# Reshaping a minibinder for a DUF2507 protein, swap by swap

The target was the DUF2507 domain-containing protein from Bacillus thermotolerans.

Target sequence: MIVTNQLEHQTKEEKSLMVPIFGYELIRDTLLTDILGKETSFILYWAGKSLARKFPCSTDEDLCSFFEEAGWGALRLLKEDKREKVFELTGPLIKRRLSIKENSAFTLESGFLAEQLTTQSHKEAEAVVETAKRAEDTVTITVKWT

Starting binder sequence: MERLGMSDEEFERFWELVDEFEAEYDEAVERGASEEEVKELVLRYARKGRPLLARVVDLHDFAFLLRKRAAQ

Predicted complex (target, then binder):
Amino acid sequence: MIVTNQLEHQTKEEKSLMVPIFGYELIRDTLLTDILGKETSFILYWAGKSLARKFPCSTDEDLCSFFEEAGWGALRLLKEDKREKVFELTGPLIKRRLSIKENSAFTLESGFLAEQLTTQSHKEAEAVVETAKRAEDTVTITVKWT
Amino acid sequence: MERLGMSDEEFERFWELVDEFEAEYDEAVERGASEEEVKELVLRYARKGRPLLARVVDLHDFAFLLRKRAAQ
Repeated sequence: MIVTNQLEHQTKEEKSLMVPIFGYELIRDTLLTDILGKETSFILYWAGKSLARKFPCSTDEDLCSFFEEAGWGALRLLKEDKREKVFELTGPLIKRRLSIKENSAFTLESGFLAEQLTTQSHKEAEAVVETAKRAEDTVTITVKWT
Repeated sequence: MERLGMSDEEFERFWELVDEFEAEYDEAVERGASEEEVKELVLRYARKGRPLLARVVDLHDFAFLLRKRAAQ
């Protein structure tokens, strides 16, 4: 399996360490929101862009791998044309995040995607959550070049 | 290399942008604006913020912005 070896070689990330999801959520969802306050969704969008500049992704496959490694969910490209890319987020972590009544707009993820696509295309792109449907355990993020 | 922040003018414009967005967003939600209208509002402010925030190097710049606002 050539792909598996390349991923392990390329990232040099730790083997699949497991942590309790409570610890992840305590930092990401409780503490971060308490620190940033009312402006959390706004700030995290721009923080996501800053993070993207530190961890460049060259392809959609790289984006999907980063999301998996970062615990951001399973990312899939649904649609692409010259004006936009539409991504879908799914998985157990997304289901769990959607079950919690929060104003988490997935703006960290959106800003990350917007900046990655801006860098890849050399054209400014911005992102917005198209839908966050609890009944379907799905989040859709649209990145638009305009 | 460390960038401690924006100029005073950029700092003021950042928080003006935040306040404008929050006011317009809250008003739209209160009057029951459609999902499409809210989406376009979000994208409009994302585009407005890009020229101002292109110089943000890392997360400590945001920590500085929050600390400076709290000192006002």

All structures and binding outcomes here were computed, not measured in an experiment.

## 1. R50I

R50I seemed to leave predicted affinity far lower. In the starting design, R50 on the binder's second helix formed salt bridges with the target's E124 and E126, despite the like charge of its K49 nearby. Isoleucine cannot pair with acidic side chains, which may be why this candidate could not be placed reliably on the target. The starting design remained the running best.

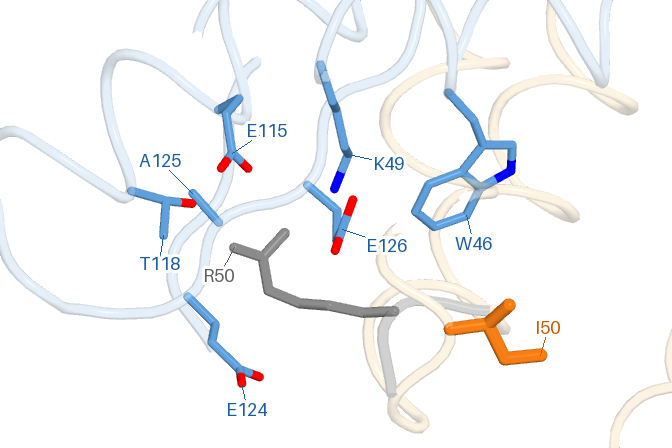
R50I laid onto the earlier design's pose, with the old side chain in gray, the new one in orange and target residues, including K49, E124 and E126, in blue. In every panel, a dashed line is a polar contact in that particular model; the discussion ignores those that don't recur across predictions.

## 2. A46Q+A54M

A46Q+A54M was evaluated for its effect on modelled binding, and the call was favorable. The binder's Q46 kept alanine's contacts with target Y45 and E126 and added a hydrogen bond to the target backbone at A127. Binder position 54, previously without a steady partner, now reached target W46. Either longer side chain could have supplied the gain, and both were carried into the new running best.

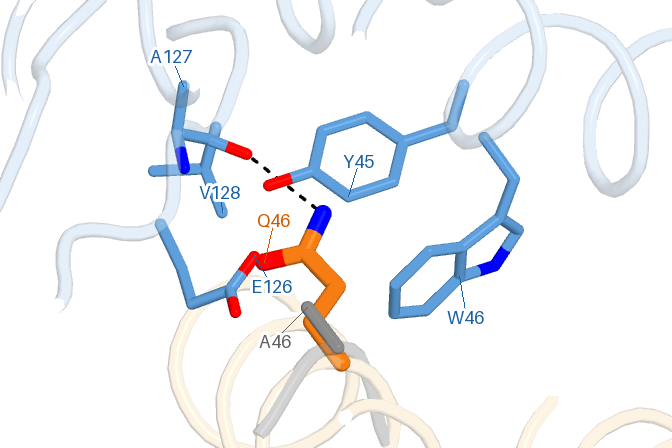
A46Q beside target residues Y45, W46, E126, A127 and V128.

## 3. F62D

The short version for F62D: much worse predicted binding. F62, on the binder's third helix, had rested against the target's I43 and W46, whereas aspartate made no lasting contact. A small, charged group was probably a poor match for that hydrophobic surface. Binder L66 also lost touch with target I43, and new contacts elsewhere did not compensate.

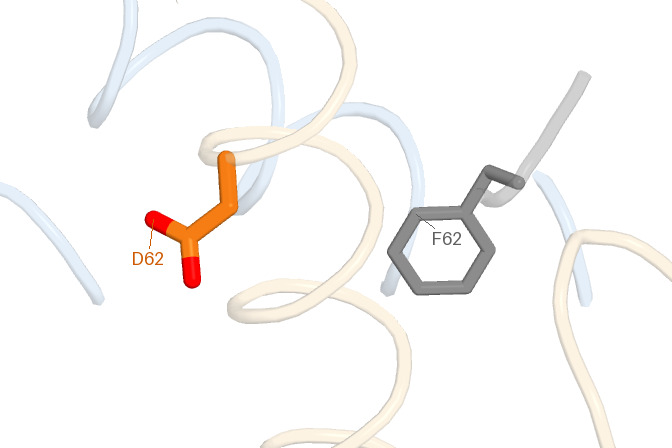
F62D with the old binder laid onto the new pose and no target residue near enough to draw.

## 4. L53Y+M54F

L53Y+M54F appeared to lower the computed affinity. The binder's Y53 met the same target residues as leucine had, F42 and W46. Its neighbor F54 gave up methionine's contact with target W46 and only grazed target R53. Rigid rings may have fitted less comfortably than the aliphatic chains, though the cost could not be assigned to either swap alone. Neither was kept.

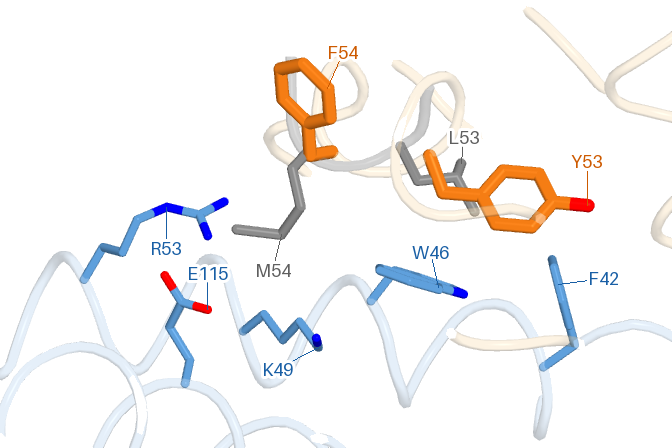
L53Y+M54F with target residues including F42, W46 and R53.

## 5. M54L

For M54L, the call on predicted binding was neutral. Leucine at binder position 54 lay against target W46 just as methionine had, suggesting that either medium-sized hydrophobic side chain could serve there. The running best kept its methionine.

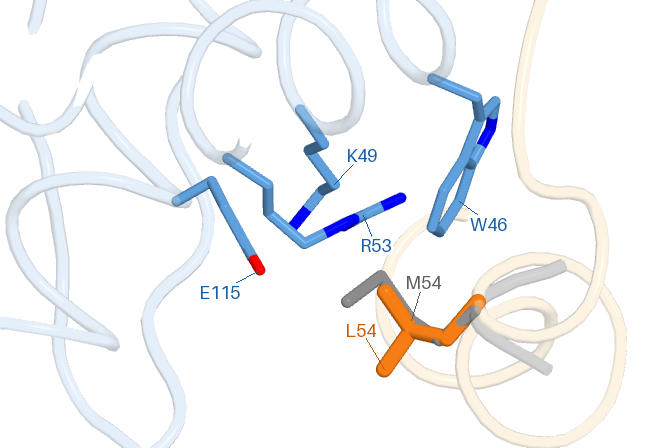
M54L near target residues W46, K49, R53 and E115.

## 6. L66E

In short, L66E was expected to bind worse. The binder's L66 had nestled against L36 and I43 of the target, and glutamate held on to neither, plausibly because its charge is better off in water than among hydrocarbon side chains. Binder F62 also lost target I43, and binder R47 lost target T146. Fresh contacts from the binder's V18 and V57 were not enough to rescue the candidate.

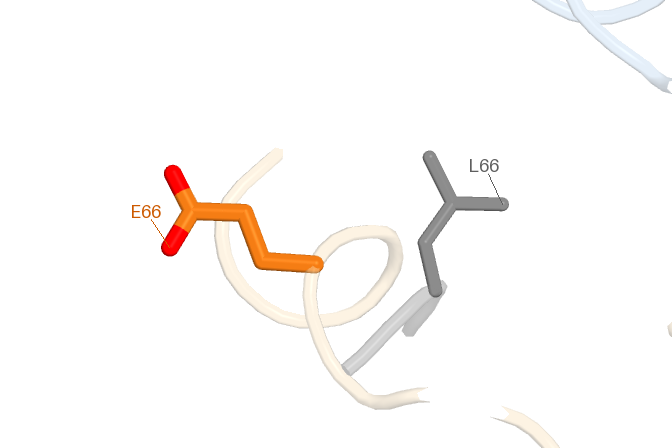
L66E with the old binder laid onto the new pose, where no target residue lies within drawing distance.

## 7. V18L

V18L seemed to leave predicted affinity about where it was. On the binder's first helix, valine had touched target F42, and the longer leucine reached target E39 as well. Extra contact between a nonpolar side chain and a charged residue may simply have been worth little. V18 stayed in the running best.

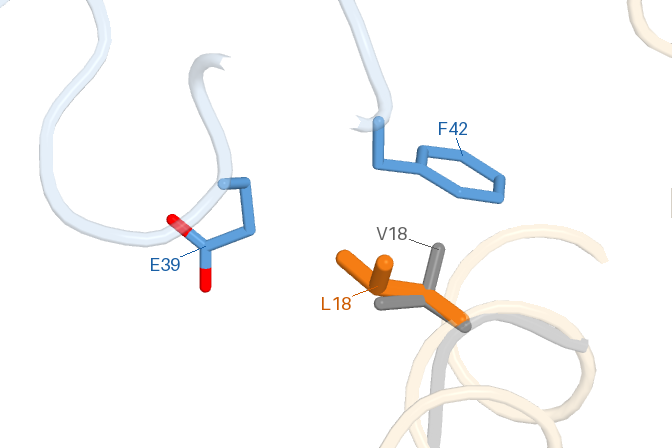
V18L next to target residues E39 and F42.

## 8. L53A

L53A was assessed for its effect on modelled binding, and the verdict was neutral. Trimming this binder residue removed its contact with target F42, but it still met target W46, and its backbone formed a hydrogen bond with target R53. The binder's F14 and L17 also picked up target W46, while its M54 let go. That rearrangement may have offset the missing leucine. The swap was not carried forward.

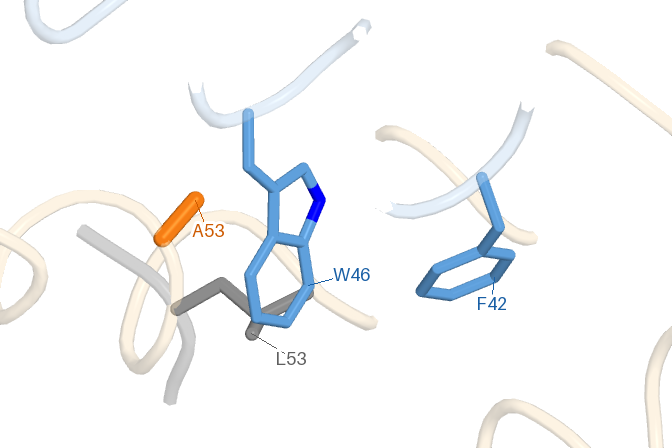
L53A with target residues F42 and W46.

## 9. L43A+R50Y

The short version for L43A+R50Y: far poorer predicted binding. Binder L43 had lain across the target's E126, V128 and K144, and binder R50 had paired with target E124 and E126. The candidate had no dependable bound structure, so its new contacts could not be read. Losing arginine was a reasonable suspect after R50I, but shrinking the leucine may have contributed too.

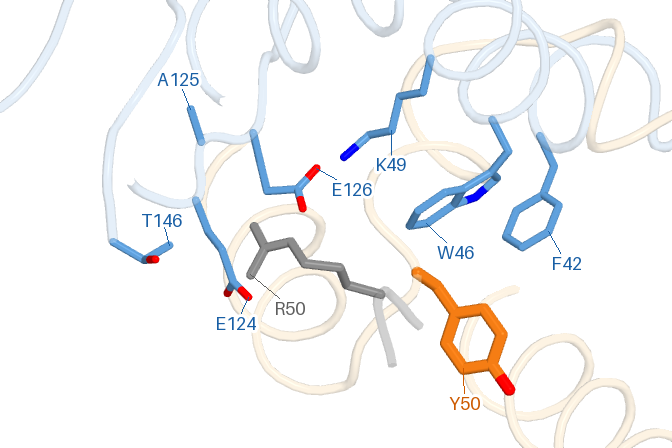
R50Y laid onto the earlier design's pose, among target residues including W46, K49, E124 and E126.

## 10. F62V

F62V appeared to leave modelled affinity lower. Valine kept the binder in contact with target I43 but no longer reached target W46. The penalty was milder than with aspartate, suggesting that hydrophobic character did part of the job here and that the large ring did the rest. The running best retained F62.

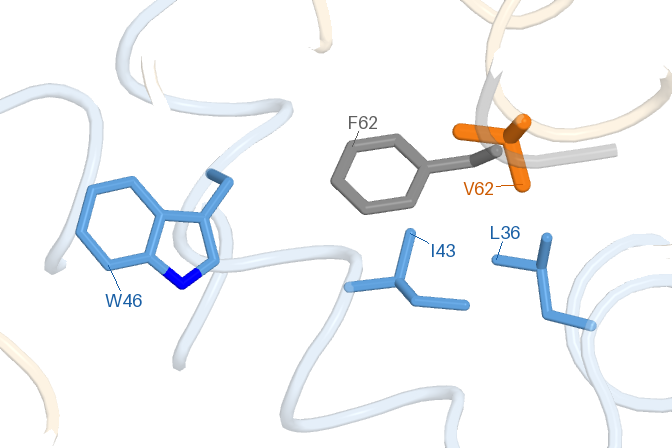
F62V alongside target residues L36, I43 and W46.

## 11. L43Q

The call on L43Q was unfavorable for predicted binding. The binder's leucine had spanned E126, V128 and K144 on the target's strands, while glutamine touched only V128. Glutamate and lysine have nonpolar stems beneath their charged tips, and a branched hydrophobic side chain probably covered those better than a polar amide could. The swap was dropped.

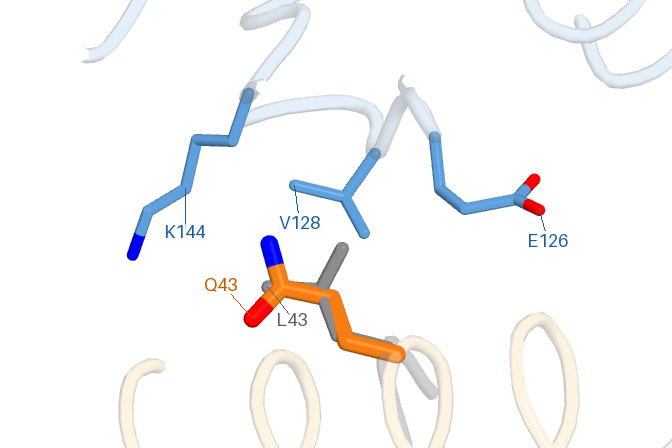
L43Q with target residues E126, V128 and K144.

## 12. A63V

In brief, A63V was predicted to bind better. Alanine at this spot on the binder's third helix had no consistent contact, while valine just brushed the target's I35 and L36. A little more hydrophobic coverage may have helped, although such light contact explained the gain only in part. V63 joined Q46 and M54 in the running best.

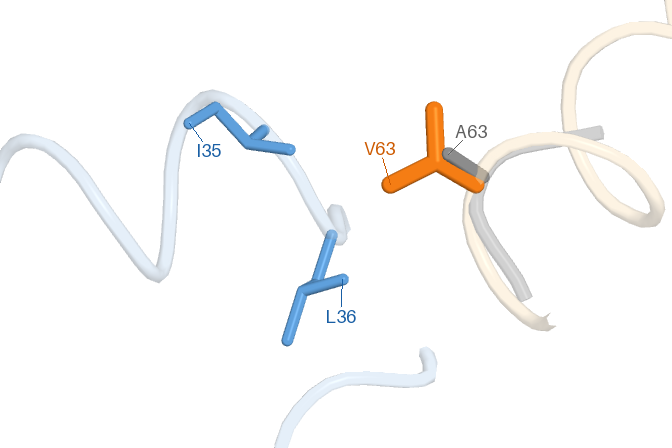
A63V near target residues I35 and L36.

## 13. Q46E

Q46E seemed to leave computed affinity far lower. The binder's Q46 had sat against target Y45 and E126 and hydrogen-bonded to the target backbone at A127. With glutamate, no convincing bound arrangement emerged. Glutamate has nearly the same shape, but it lacks the amide's hydrogen bond donor and would bring a negative charge beside target E126. Since the original alanine had been tolerated without that bond, the charge was probably the larger problem.

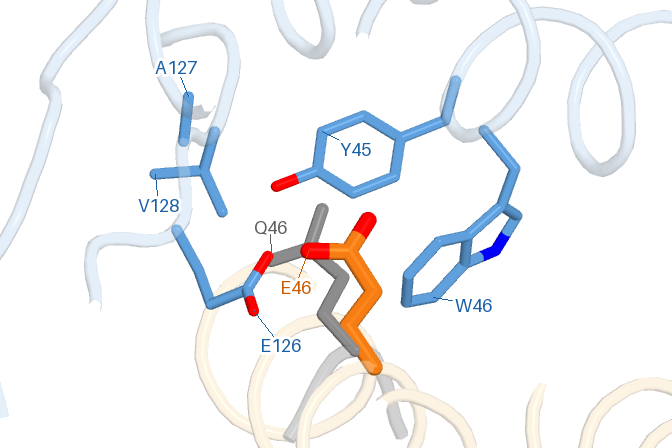
Q46E laid onto the earlier design's pose, with target residues including Y45, E126 and A127.

## 14. L66M

L66M was evaluated for its effect on predicted binding, and the call was unfavorable. Methionine on the binder touched target L36 and I43 just as leucine had, so the contacts did not explain the drop. Leucine's branched, less flexible shape may have suited the site better, and it stayed.

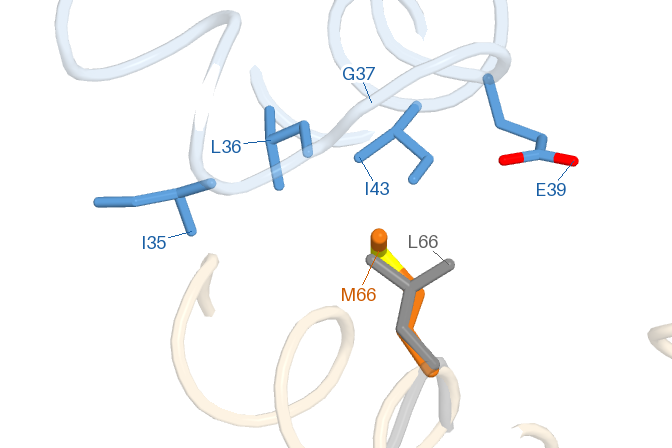
L66M among target residues including L36, E39 and I43.

## 15. F62M

The short version for F62M: weaker expected binding. Unlike valine, methionine at binder position 62 kept hold of target W46 as well as I43, so no missing partner accounted for the result. Taken with the aspartate and valine candidates, this suggested that the site favored the broad, rigid face of phenylalanine.

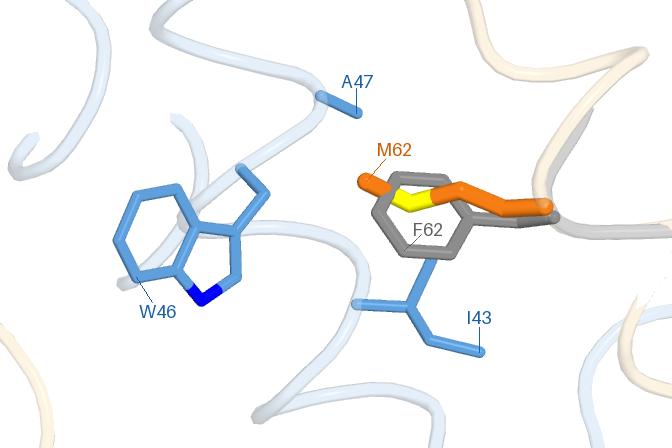
F62M beside target residues I43, W46 and A47.

## 16. R50V

R50V appeared to cut predicted affinity sharply. In the running best, binder R50 formed salt bridges with the target's E115, E124 and E126. Valine touched target W46 and E124 but offered no charge, and binder M54 lost its contact with target W46. Every candidate lacking this arginine had fared far worse, pointing to a need for a long, positive side chain at this acidic cluster.

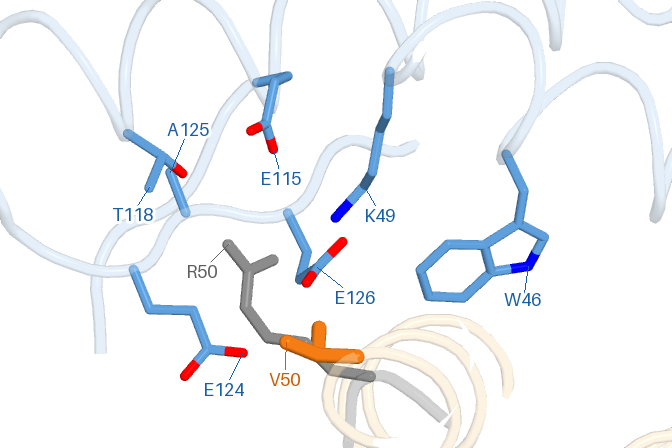
R50V with target residues including W46, E115, E124 and E126.

## 17. V57N

For V57N, the call on modelled binding was strongly favorable. In the loop between the binder's second and third helices, V57 had engaged target S50 through a backbone hydrogen bond. Asparagine settled against target W46 and S50 and hydrogen-bonded to target R53, so its small amide probably suited this partly polar patch. The binder's F14 and L17 also gained contact with target F42, while its R50 lost the salt bridge to target E115. This candidate became the running best.

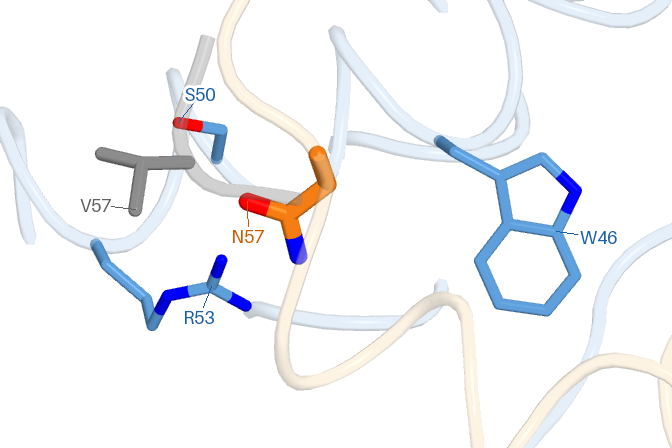
V57N with the old binder laid onto the new pose, beside target residues W46, S50 and R53.

## 18. G49L

Put briefly, G49L was predicted to bind far worse. The glycine on the binder's second helix had only skimmed target W46, whereas leucine pressed against target F42 and W46. Meanwhile, on the binder's first helix, W15 lost target E39, and L17 and F21 lost target F42. The added bulk seemed to have crowded that helix out of its usual contacts, and the swap was not kept.

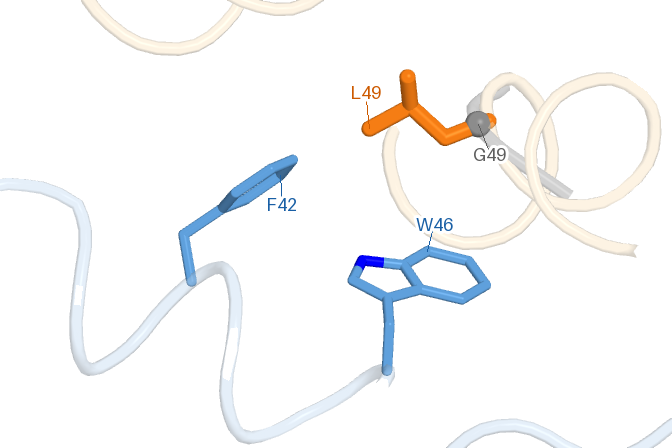
G49L next to target residues F42 and W46.

## 19. R47K+G49E

R47K+G49E seemed to leave predicted affinity much lower. Binder R47 had leaned on target T146, which lysine scarcely reached. Binder E49 met target F42, and the first helix lost the same contacts as with G49L. That repetition suggested crowding at position 49 again, although the lysine's share could not be separated out. The running best was unchanged.

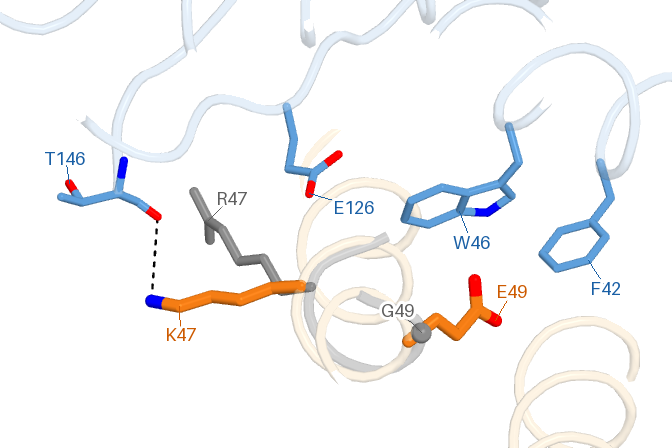
R47K+G49E with target residues F42, W46, E126 and T146.

## The best design and what the target favored

The best design overall came from candidate 17 and carried A46Q+A54M+V57N+A63V. Its interface was modelled with confidence, and its predicted binding was far better than that of the starting design.

Final binder sequence: MERLGMSDEEFERFWELVDEFEAEYDEAVERGASEEEVKELVLRYQRKGRPLLMRVNDLHDFVFLLRKRAAQ

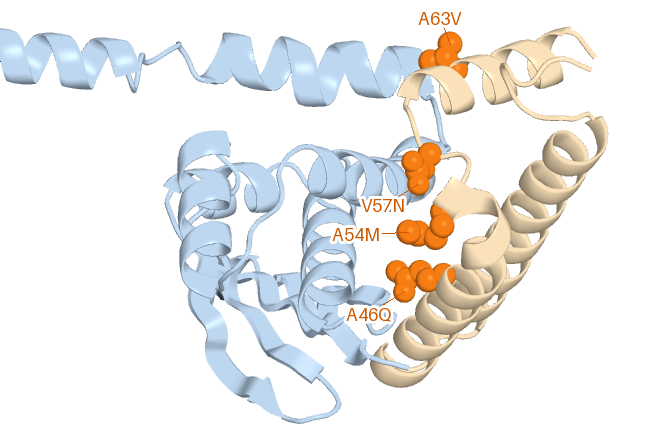
The whole final complex, with the target in pale blue, the binder in pale orange and the side chains that differ from the start as orange spheres.

Along the target's strands and the adjoining loop, the predictions favored a mix of charge pairing and hydrophobic cover from the binder's second helix. That meant arginine at position 50 facing target E124 and E126, and leucine at 43 lying over target V128 and its neighbors. At binder position 46, neutral glutamine could bond to the backbone of target A127, though its advantage over alanine was never separated from A54M. The binder's K39 and E40 paired with target E130 and K144, respectively, but were never varied.

On the target's helices, the predictions favored well-fitted hydrophobic side chains: binder F62 against target I43 and W46, binder L66 against target L36 and I43, and valine over alanine at binder position 63. The largest gain came from a polar residue, asparagine at binder position 57, beside target S50 and R53. Glycine was preferred at binder position 49, apparently leaving room for the first helix to gather around target F42. Binder positions 18, 53 and 54 were more forgiving, each accepting another aliphatic residue, although aromatic rings at 53 and 54 together lowered predicted affinity.

The predictions argued against removing the binder's R50, putting a negative charge at its positions 46, 62 or 66, or adding bulk at 49. Even methionine in place of binder F62 or L66 came at a predicted cost, suggesting that this target rewarded a side chain's shape as well as its hydrophobicity.